Biochemist: What is the target, and where does the binder sit on it?

Structural biologist: It is primosomal replication protein N from Neisseriales. An 87-residue minibinder lies against several of its strands and the neighbouring loops. Every structure and outcome we discuss is computed rather than measured, so the effects are plausible but unconfirmed.

Biochemist: The target sequence is: MQNQLVLTAAVEREDALRYTPAGLPVLEMWLRHQSRQREAGFERDVGCEVQALLIGEAARKLSGSLAGKMVTVSGFLSQRSLRNPRLVLHIEHVEFVKG

The starting binder, our first template, is: SNQKKYEETVADKNRNAEKARKHLEEMVENGDSLEDVRSAFLYGDEDLYMPVPAKSELTDEQMAKLRALLKEKVAELRAVLERKENQ

Predicted structure:
């Protein structure tokens, strides 16, 4: 069953690297997106902030290098936790955008 | 100083590992499913994450000791999950 989001955004904030109870590295960040979109025949400005997690070896490799960068990310949406329904983007791929 | 930052980081790791242990044990006591306990162990949330210090603030020896401490705490937390798996 499909669950995929692709977003180009600025990394507005990058938290310090942390580890899950299982010892997986975790990098949490805030992505700010701005674009113009066409909806129902009209153009409008669209902006949002998305909380994202990068878990695994990529988090260790990228830690300290994302803040202030423009990226295109892809991944899936999930609840923050079992009891917290706030959405978080789980990043599977990160590509830096040449400015 | 490097030594003070190291000691604070050790204390933070111990505190957050204890929070994670209590959370996982409470999930077991509350009868949460094995799948939910395993997910909390593997992926965590903001209450279960163990911090890492900035590399520029610590010596290589201190960083090695912190990596060893992390491994120790992960093993302790895995034991909570294994207890649930054996019920």
């Amino acid at each position: 069953m499909q669950n995929q989001l692709v977003l180009t955004a600025a990394v507005e904030r990058e938290d310090a690297l942390r580890y899950t109870p299982a010892g997986l590295p975790v990098l949490e960040m805030w992505l700010r997106h701005q674009s113009r979109q066409r909806e129902a025949g009209f153009e409008r400005d669209v902006g949002c902030e998305v909380q994202a997690l990068l878990i695994g070896e990529a988090a260790r490799k990228l830690s300290g290098s994302l803040a202030g960068k423009m990226v295109t990310v892809s991944g899936f949406l999930s609840q923050r936790s079992l009891r917290n329904p706030r959405l978080v983007l789980h990043i599977e791929h990160v590509e830096f955008v040449k400015g | 100083s490097n030594q003070k930052k190291y000691e604070e980081t050790v204390a933070d790791k111990n505190r957050n590992a204890e929070k994670a242990r209590k959370h996982l044990e409470e999930m077991v006591e509350n009868g949460d499913s094995l799948e939910d306990v395993r997910s909390a162990f593997l992926y965590g949330d903001e209450d279960l994450y163990m911090p890492v210090p900035a590399k520029s603030e610590l010596t290589d020896e201190q960083m090695a000791k912190l990596r060893a401490l992390l491994k120790e705490k992960v093993a302790e937390l895995r034991a909570v999950l294994e207890r649930k798996e054996n019920q």

How do they meet?

Structural biologist: The binder's strand pairs with the target's, through a backbone hydrogen bond from binder Met50 to target Tyr19. Nonpolar binder side chains gather around the target's Pro21–Ala22 loop, while binder aspartates reach another target loop at Ser81–Arg83.

Biochemist: What happens with p.Phe41Asn and p.Leu42Tyr?

Structural biologist: That variant comes out far behind in the prediction. In the template's second helix, Phe41 rests against target Pro21 and Ala22 and makes a backbone hydrogen bond with Ala22. Binder Leu42 touches target Leu24, and its backbone bonds to target Thr20. The variant has no reliable placement. Losing the ring may strip nonpolar cover from the loop, but either swap could be responsible.

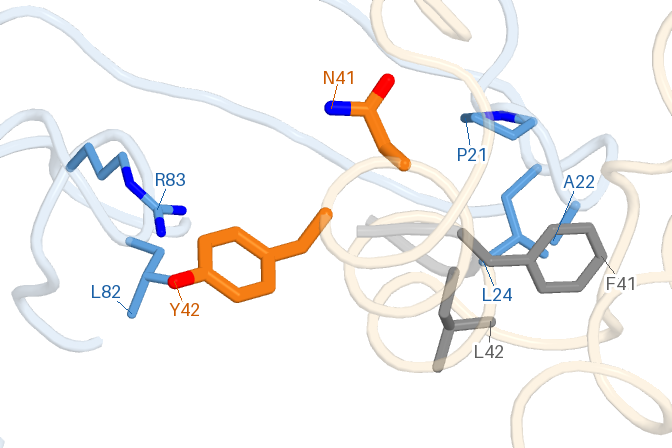
Swaps p.Phe41Asn and p.Leu42Tyr are laid onto the template's pose, with old side chains gray, new ones orange, and target residues including Pro21, Ala22 and Leu24 blue. Dashes in these pictures mark polar contacts in a single prediction; only those that persist from model to model count as bonds in the text.

Biochemist: And p.Tyr49Gln with p.Met50Glu, in the strand?

Structural biologist: Predicted binding is much weaker. Binder Tyr49 lies across target Arg18, Tyr19, Thr20 and Val26, and binder Met50 covers target Pro21. With both swapped, the binder finds no convincing position, suggesting that polar replacements cannot supply this packing.

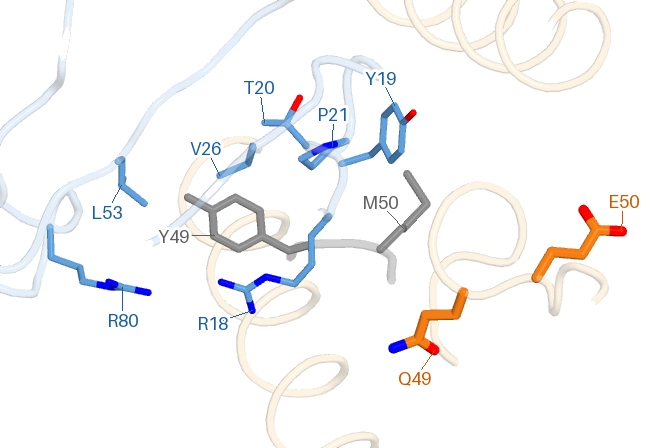
Swaps p.Tyr49Gln and p.Met50Glu are overlaid on the template's pose beside target Arg18, Tyr19, Thr20, Pro21 and Val26.

Biochemist: What about p.Tyr43Thr and p.Tyr49Val?

Structural biologist: They come out behind in the prediction. Binder Tyr43, in the second helix, leans on target Ile55 in the template. Both aromatic rings give way to short, branched side chains that probably reach less far, though the variant's placement is too uncertain to assign contacts.

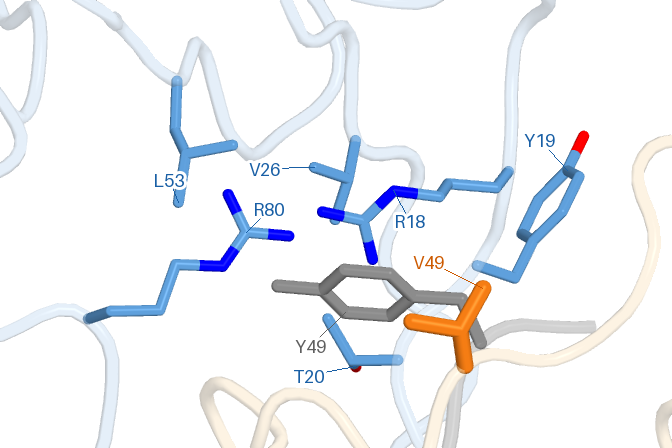
Swap p.Tyr49Val is shown with target Arg18, Tyr19, Thr20 and Val26.

Biochemist: How do p.Lys13Asn and p.His23Glu fare in the first helix?

Structural biologist: This variant comes out far ahead in the prediction and becomes the template. Neither position holds a consistent target contact, before or after. Elsewhere, binder Ala20 gains packing against target Pro21, binder Leu48 loses it, and binder Glu46 approaches the similarly charged target Glu28. These shifts don't readily explain so large a gain, and neither swap can be credited alone.

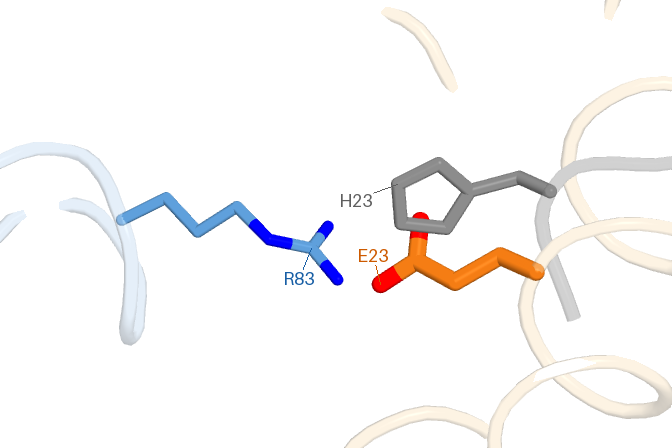
Swap p.His23Glu is shown with target Arg83.

Biochemist: On that template, what do p.Phe41Gln and p.Met50Glu do?

Structural biologist: The binder is predicted to bind far more weakly, and has no dependable pose. Its Phe41 and Met50 both cover target Pro21 in the template. Their backbone hydrogen bonds need no particular side chain in principle, so I infer that nonpolar packing helps hold those backbones in place.

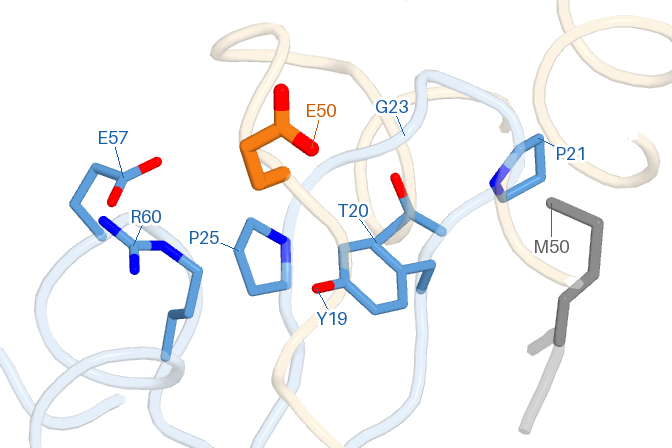
Swap p.Met50Glu is laid onto the template's pose near target Tyr19, Thr20 and Pro21.

Biochemist: And p.Ala40Ser with p.Leu70Pro?

Structural biologist: That pair falls far behind in the prediction. Binder position 40, in the second helix, only grazes target Pro21 as either residue. Binder Leu70 brushes target Tyr19, and proline loses that touch. Proline also lacks the backbone hydrogen a helix uses, so it may distort the third helix, although its effect isn't isolated.

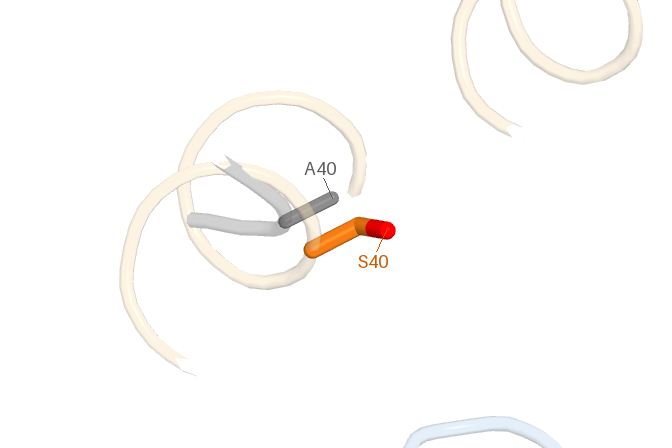
Swap p.Ala40Ser is shown with no target residue close enough to draw.

Biochemist: What comes of p.Glu46Phe and p.Arg78Lys?

Structural biologist: Much weaker binding is predicted. In a binder loop, Glu46 sits near target Glu28 but also packs against target Arg80 and forms a salt bridge with it. Phenylalanine finds no lasting contact here. In the third helix, binder Lys78 loses arginine's faint touch on target Ala22. The missing salt bridge may contribute.

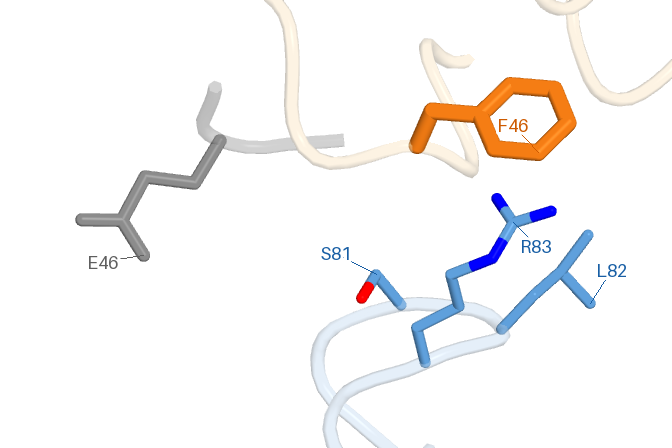
Swap p.Glu46Phe is shown near target Ser81, Leu82 and Arg83, with the template laid onto the variant's pose.

Biochemist: What about p.Leu48Met alone?

Structural biologist: It is predicted to bind more tightly, and is carried forward in the template. On the binder's strand, Leu48 only skims target Tyr19 and Pro21, whereas methionine settles against Pro21. Its longer, flexible side chain probably reaches the ring more easily. The gain comes despite binder Val52 losing a backbone hydrogen bond with target Leu17.

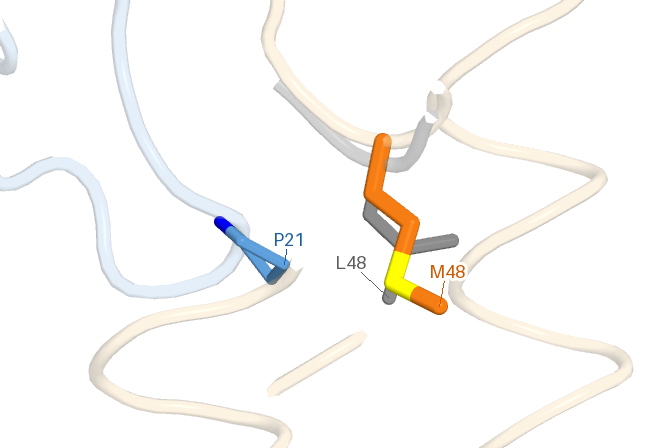
Swap p.Leu48Met is shown beside target Pro21.

Biochemist: And p.Ala79Lys, in the third helix?

Structural biologist: The prediction is essentially level, so the template stays. Neither side chain engages the target consistently. Binder Val52 regains its backbone bond with target Leu17, without evident benefit.

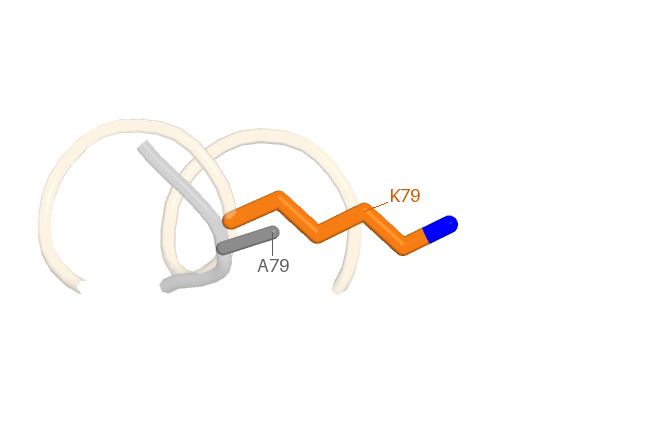
Swap p.Ala79Lys is shown with no target residue within drawing distance.

Biochemist: How about p.Asp36Lys and p.Ala40Phe, both in the second helix?

Structural biologist: They come out behind in the prediction. Binder Asp36 rests on target Leu82, lysine doesn't, and binder Phe40 still only grazes target Pro21. Binder Asp45 loses the template's salt bridge to target Arg80 and hydrogen bond to target Ser81, while binder Met48 leaves target Pro21. New packing by binder Leu42, Glu46 and Tyr49 apparently fails to compensate.

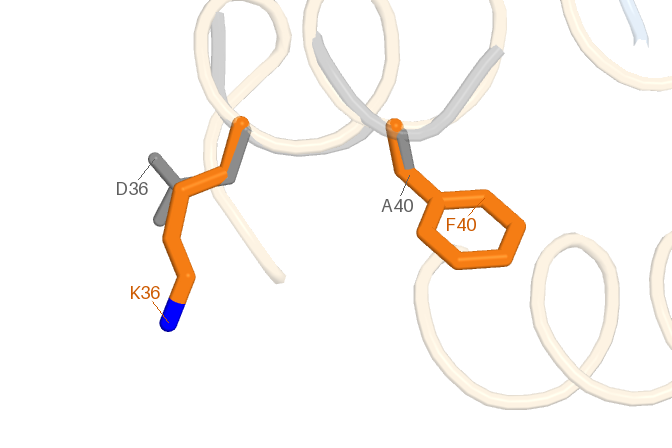
Swaps p.Asp36Lys and p.Ala40Phe are shown with the template laid onto the variant's pose and no target residue near enough to draw.

Biochemist: What do p.Met27Ile and p.Tyr49Phe give?

Structural biologist: Weaker predicted binding. In the first helix, binder Met27 brushes target Leu82 and Arg83, and isoleucine sits more firmly on Leu82. Binder Phe49 keeps tyrosine's contacts with target Arg18, Thr20 and Val26. The contacts don't explain the setback; the missing hydroxyl or isoleucine's lower helix preference might.

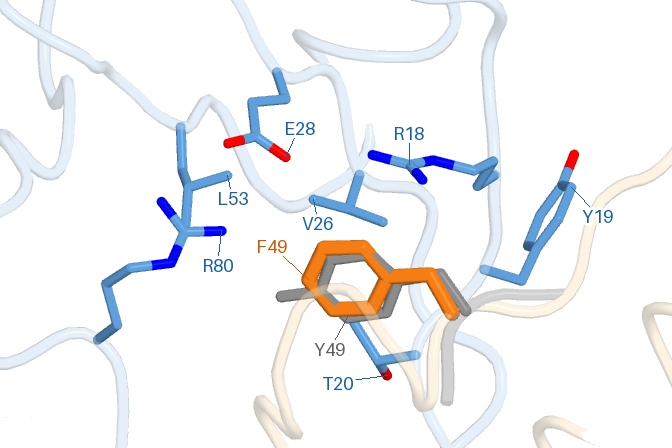
Swap p.Tyr49Phe is shown among target Arg18, Thr20, Val26 and Glu28.

Biochemist: And p.Asp36Met with p.Tyr49Gln?

Structural biologist: The prediction puts this variant behind. Binder Met36 loses the contact with target Leu82. Binder Gln49 touches target Arg18 and Tyr19 but gives up Thr20 and Val26, perhaps for want of a broad ring. Again binder Asp45 loses its polar bonds and Met48 its packing, although binder Leu42, Tyr43 and Glu46 gain contacts.

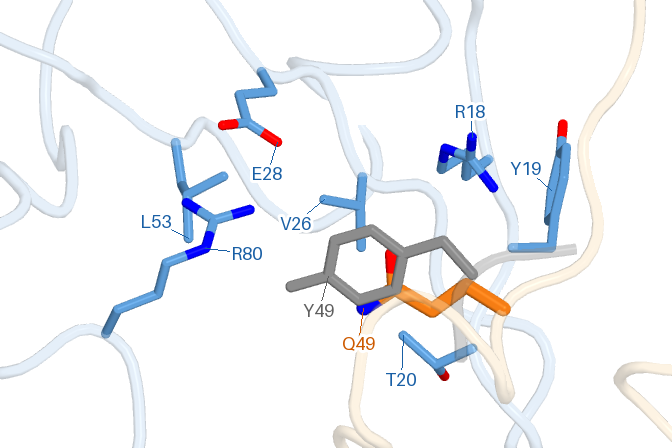
Swap p.Tyr49Gln is shown with target Arg18, Tyr19, Thr20 and Val26.

Biochemist: What does p.Phe41Tyr do by itself?

Structural biologist: It is predicted to bind more weakly. Tyrosine preserves the packing on target Pro21 and Ala22 and the backbone bond to Ala22, so the contacts offer no explanation. The added hydroxyl may be costly to bury in these nonpolar surroundings.

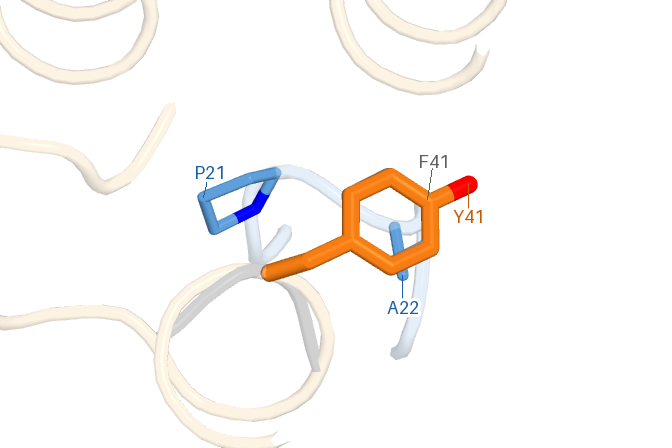
Swap p.Phe41Tyr is shown beside target Pro21 and Ala22.

Biochemist: And p.Leu77Tyr, in the third helix?

Structural biologist: That swap lands far behind in the prediction. Both side chains contact target Pro21, but with tyrosine present, binder Ala20 and Met50 lose that proline, and binder Leu70 loses target Tyr19. The larger ring probably crowds its neighbours away.

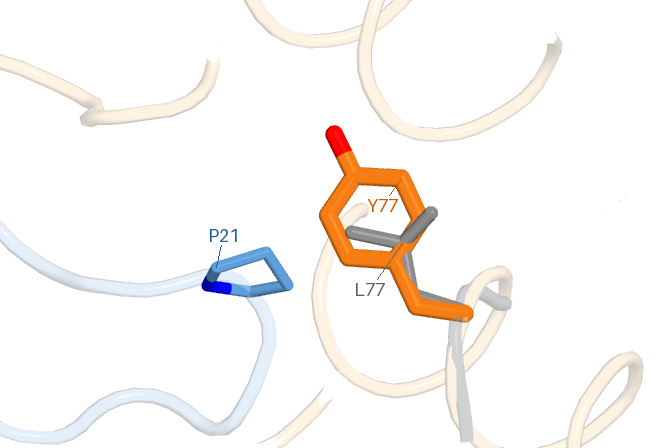
Swap p.Leu77Tyr is shown next to target Pro21.

Biochemist: How do p.Asp36Phe and p.Met48Val compare with the template?

Structural biologist: Binding is expected to be weaker. Binder Val48 still reaches target Pro21, but binder Phe36 loses target Leu82. Binder Asp45 loses its bonds to target Arg80 and Ser81, while binder Leu42, Glu46 and Val52 gain contacts. Every variant replacing Asp36 shares those losses, suggesting it helps position the binder against that loop, though each carries another swap.

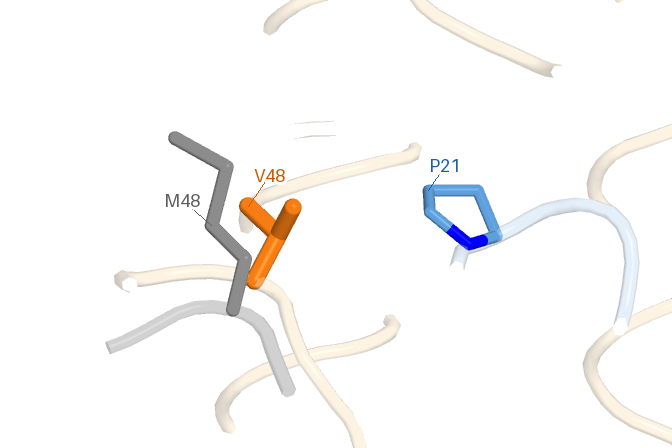
Swap p.Met48Val is shown with target Pro21.

Biochemist: What about p.Met27Trp?

Structural biologist: It comes out behind in the prediction. Tryptophan loses methionine's light touch on target Leu82 and Arg83. Binder Met50 and Leu70 come away from target Pro21 and Tyr19, respectively, although binder Val52 bonds to target Leu17 and binder Val74 meets target Gly23. The bulky ring may shift how the helices sit.

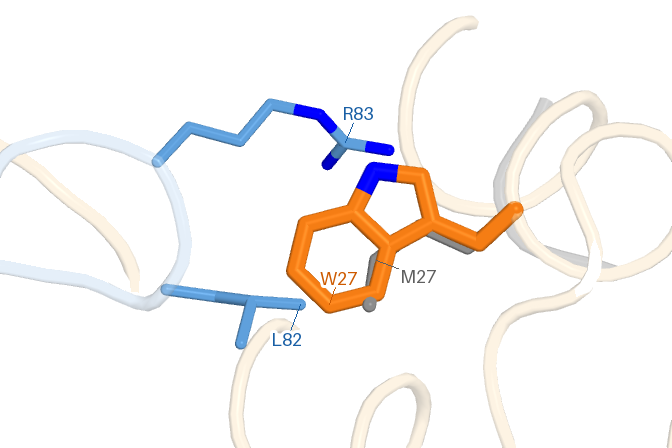
Swap p.Met27Trp is shown near target Leu82 and Arg83.

Biochemist: And p.Glu46Phe with p.Arg78Lys, now that the template carries Met48?

Structural biologist: This variant is also predicted to bind more weakly. Here binder Phe46 replaces the like-charge encounter with target Glu28 by packing against target Glu28, Leu53, Arg80 and Val88. However, binder Asp36 loses target Leu82, binder Asp45 loses its bonds to target Arg80 and Ser81, and binder Lys78 lacks the light contact with target Ala22. On both templates this pair costs a salt bridge to Arg80, which may matter more than added packing.

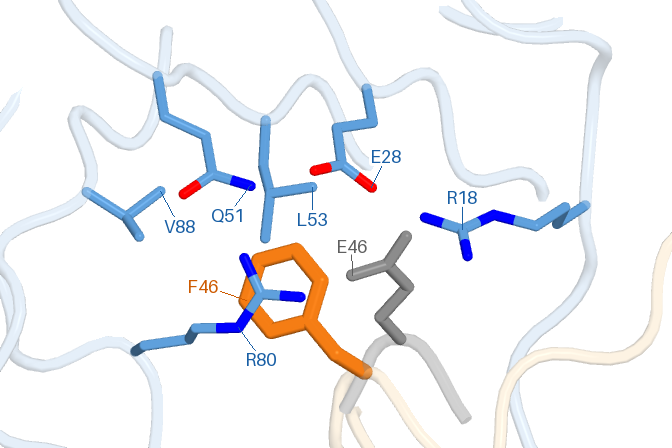
Swap p.Glu46Phe is shown among target Glu28, Leu53, Arg80 and Val88.

Biochemist: Which design is best overall?

Structural biologist: The one carrying p.Lys13Asn, p.His23Glu and p.Leu48Met. It comes out far ahead of the start in the prediction, with a confidently modelled interface. Its sequence is: SNQKKYEETVADNNRNAEKARKELEEMVENGDSLEDVRSAFLYGDEDMYMPVPAKSELTDEQMAKLRALLKEKVAELRAVLERKENQ

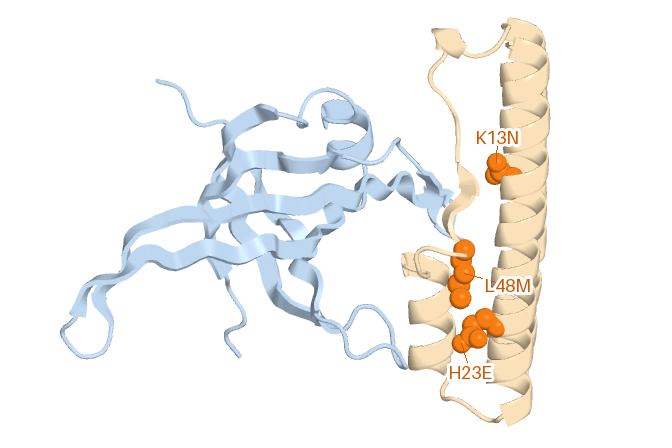
The whole final complex is shown with the target pale blue, the binder pale orange, and the side chains from p.Lys13Asn, p.His23Glu and p.Leu48Met as orange spheres.

Biochemist: So what does this target want from a binder?

Structural biologist: The predictions favor a closely fitted nonpolar pocket around target Pro21, formed by binder Ala20, Phe41, Met48, Met50 and Leu77. Single swaps favor phenylalanine over tyrosine at 41, methionine over leucine at 48, and leucine over tyrosine at 77. The backbones of binder Phe41, Leu42 and Met50 bond to target Ala22, Thr20 and Tyr19, respectively, and binder Tyr49 spreads its ring across target Arg18, Thr20 and Val26.

At the other loop, the predictions favor keeping binder Asp36 against target Leu82, and an acidic binder Asp45 bonded to target Arg80 and Ser81. They also favor binder Asn13 and Glu23 together, for unclear reasons. They disfavor polar replacements around target Pro21, bulky rings at binder positions 27 and 77, and probably proline within a helix or new packing gained at the expense of a salt bridge to target Arg80.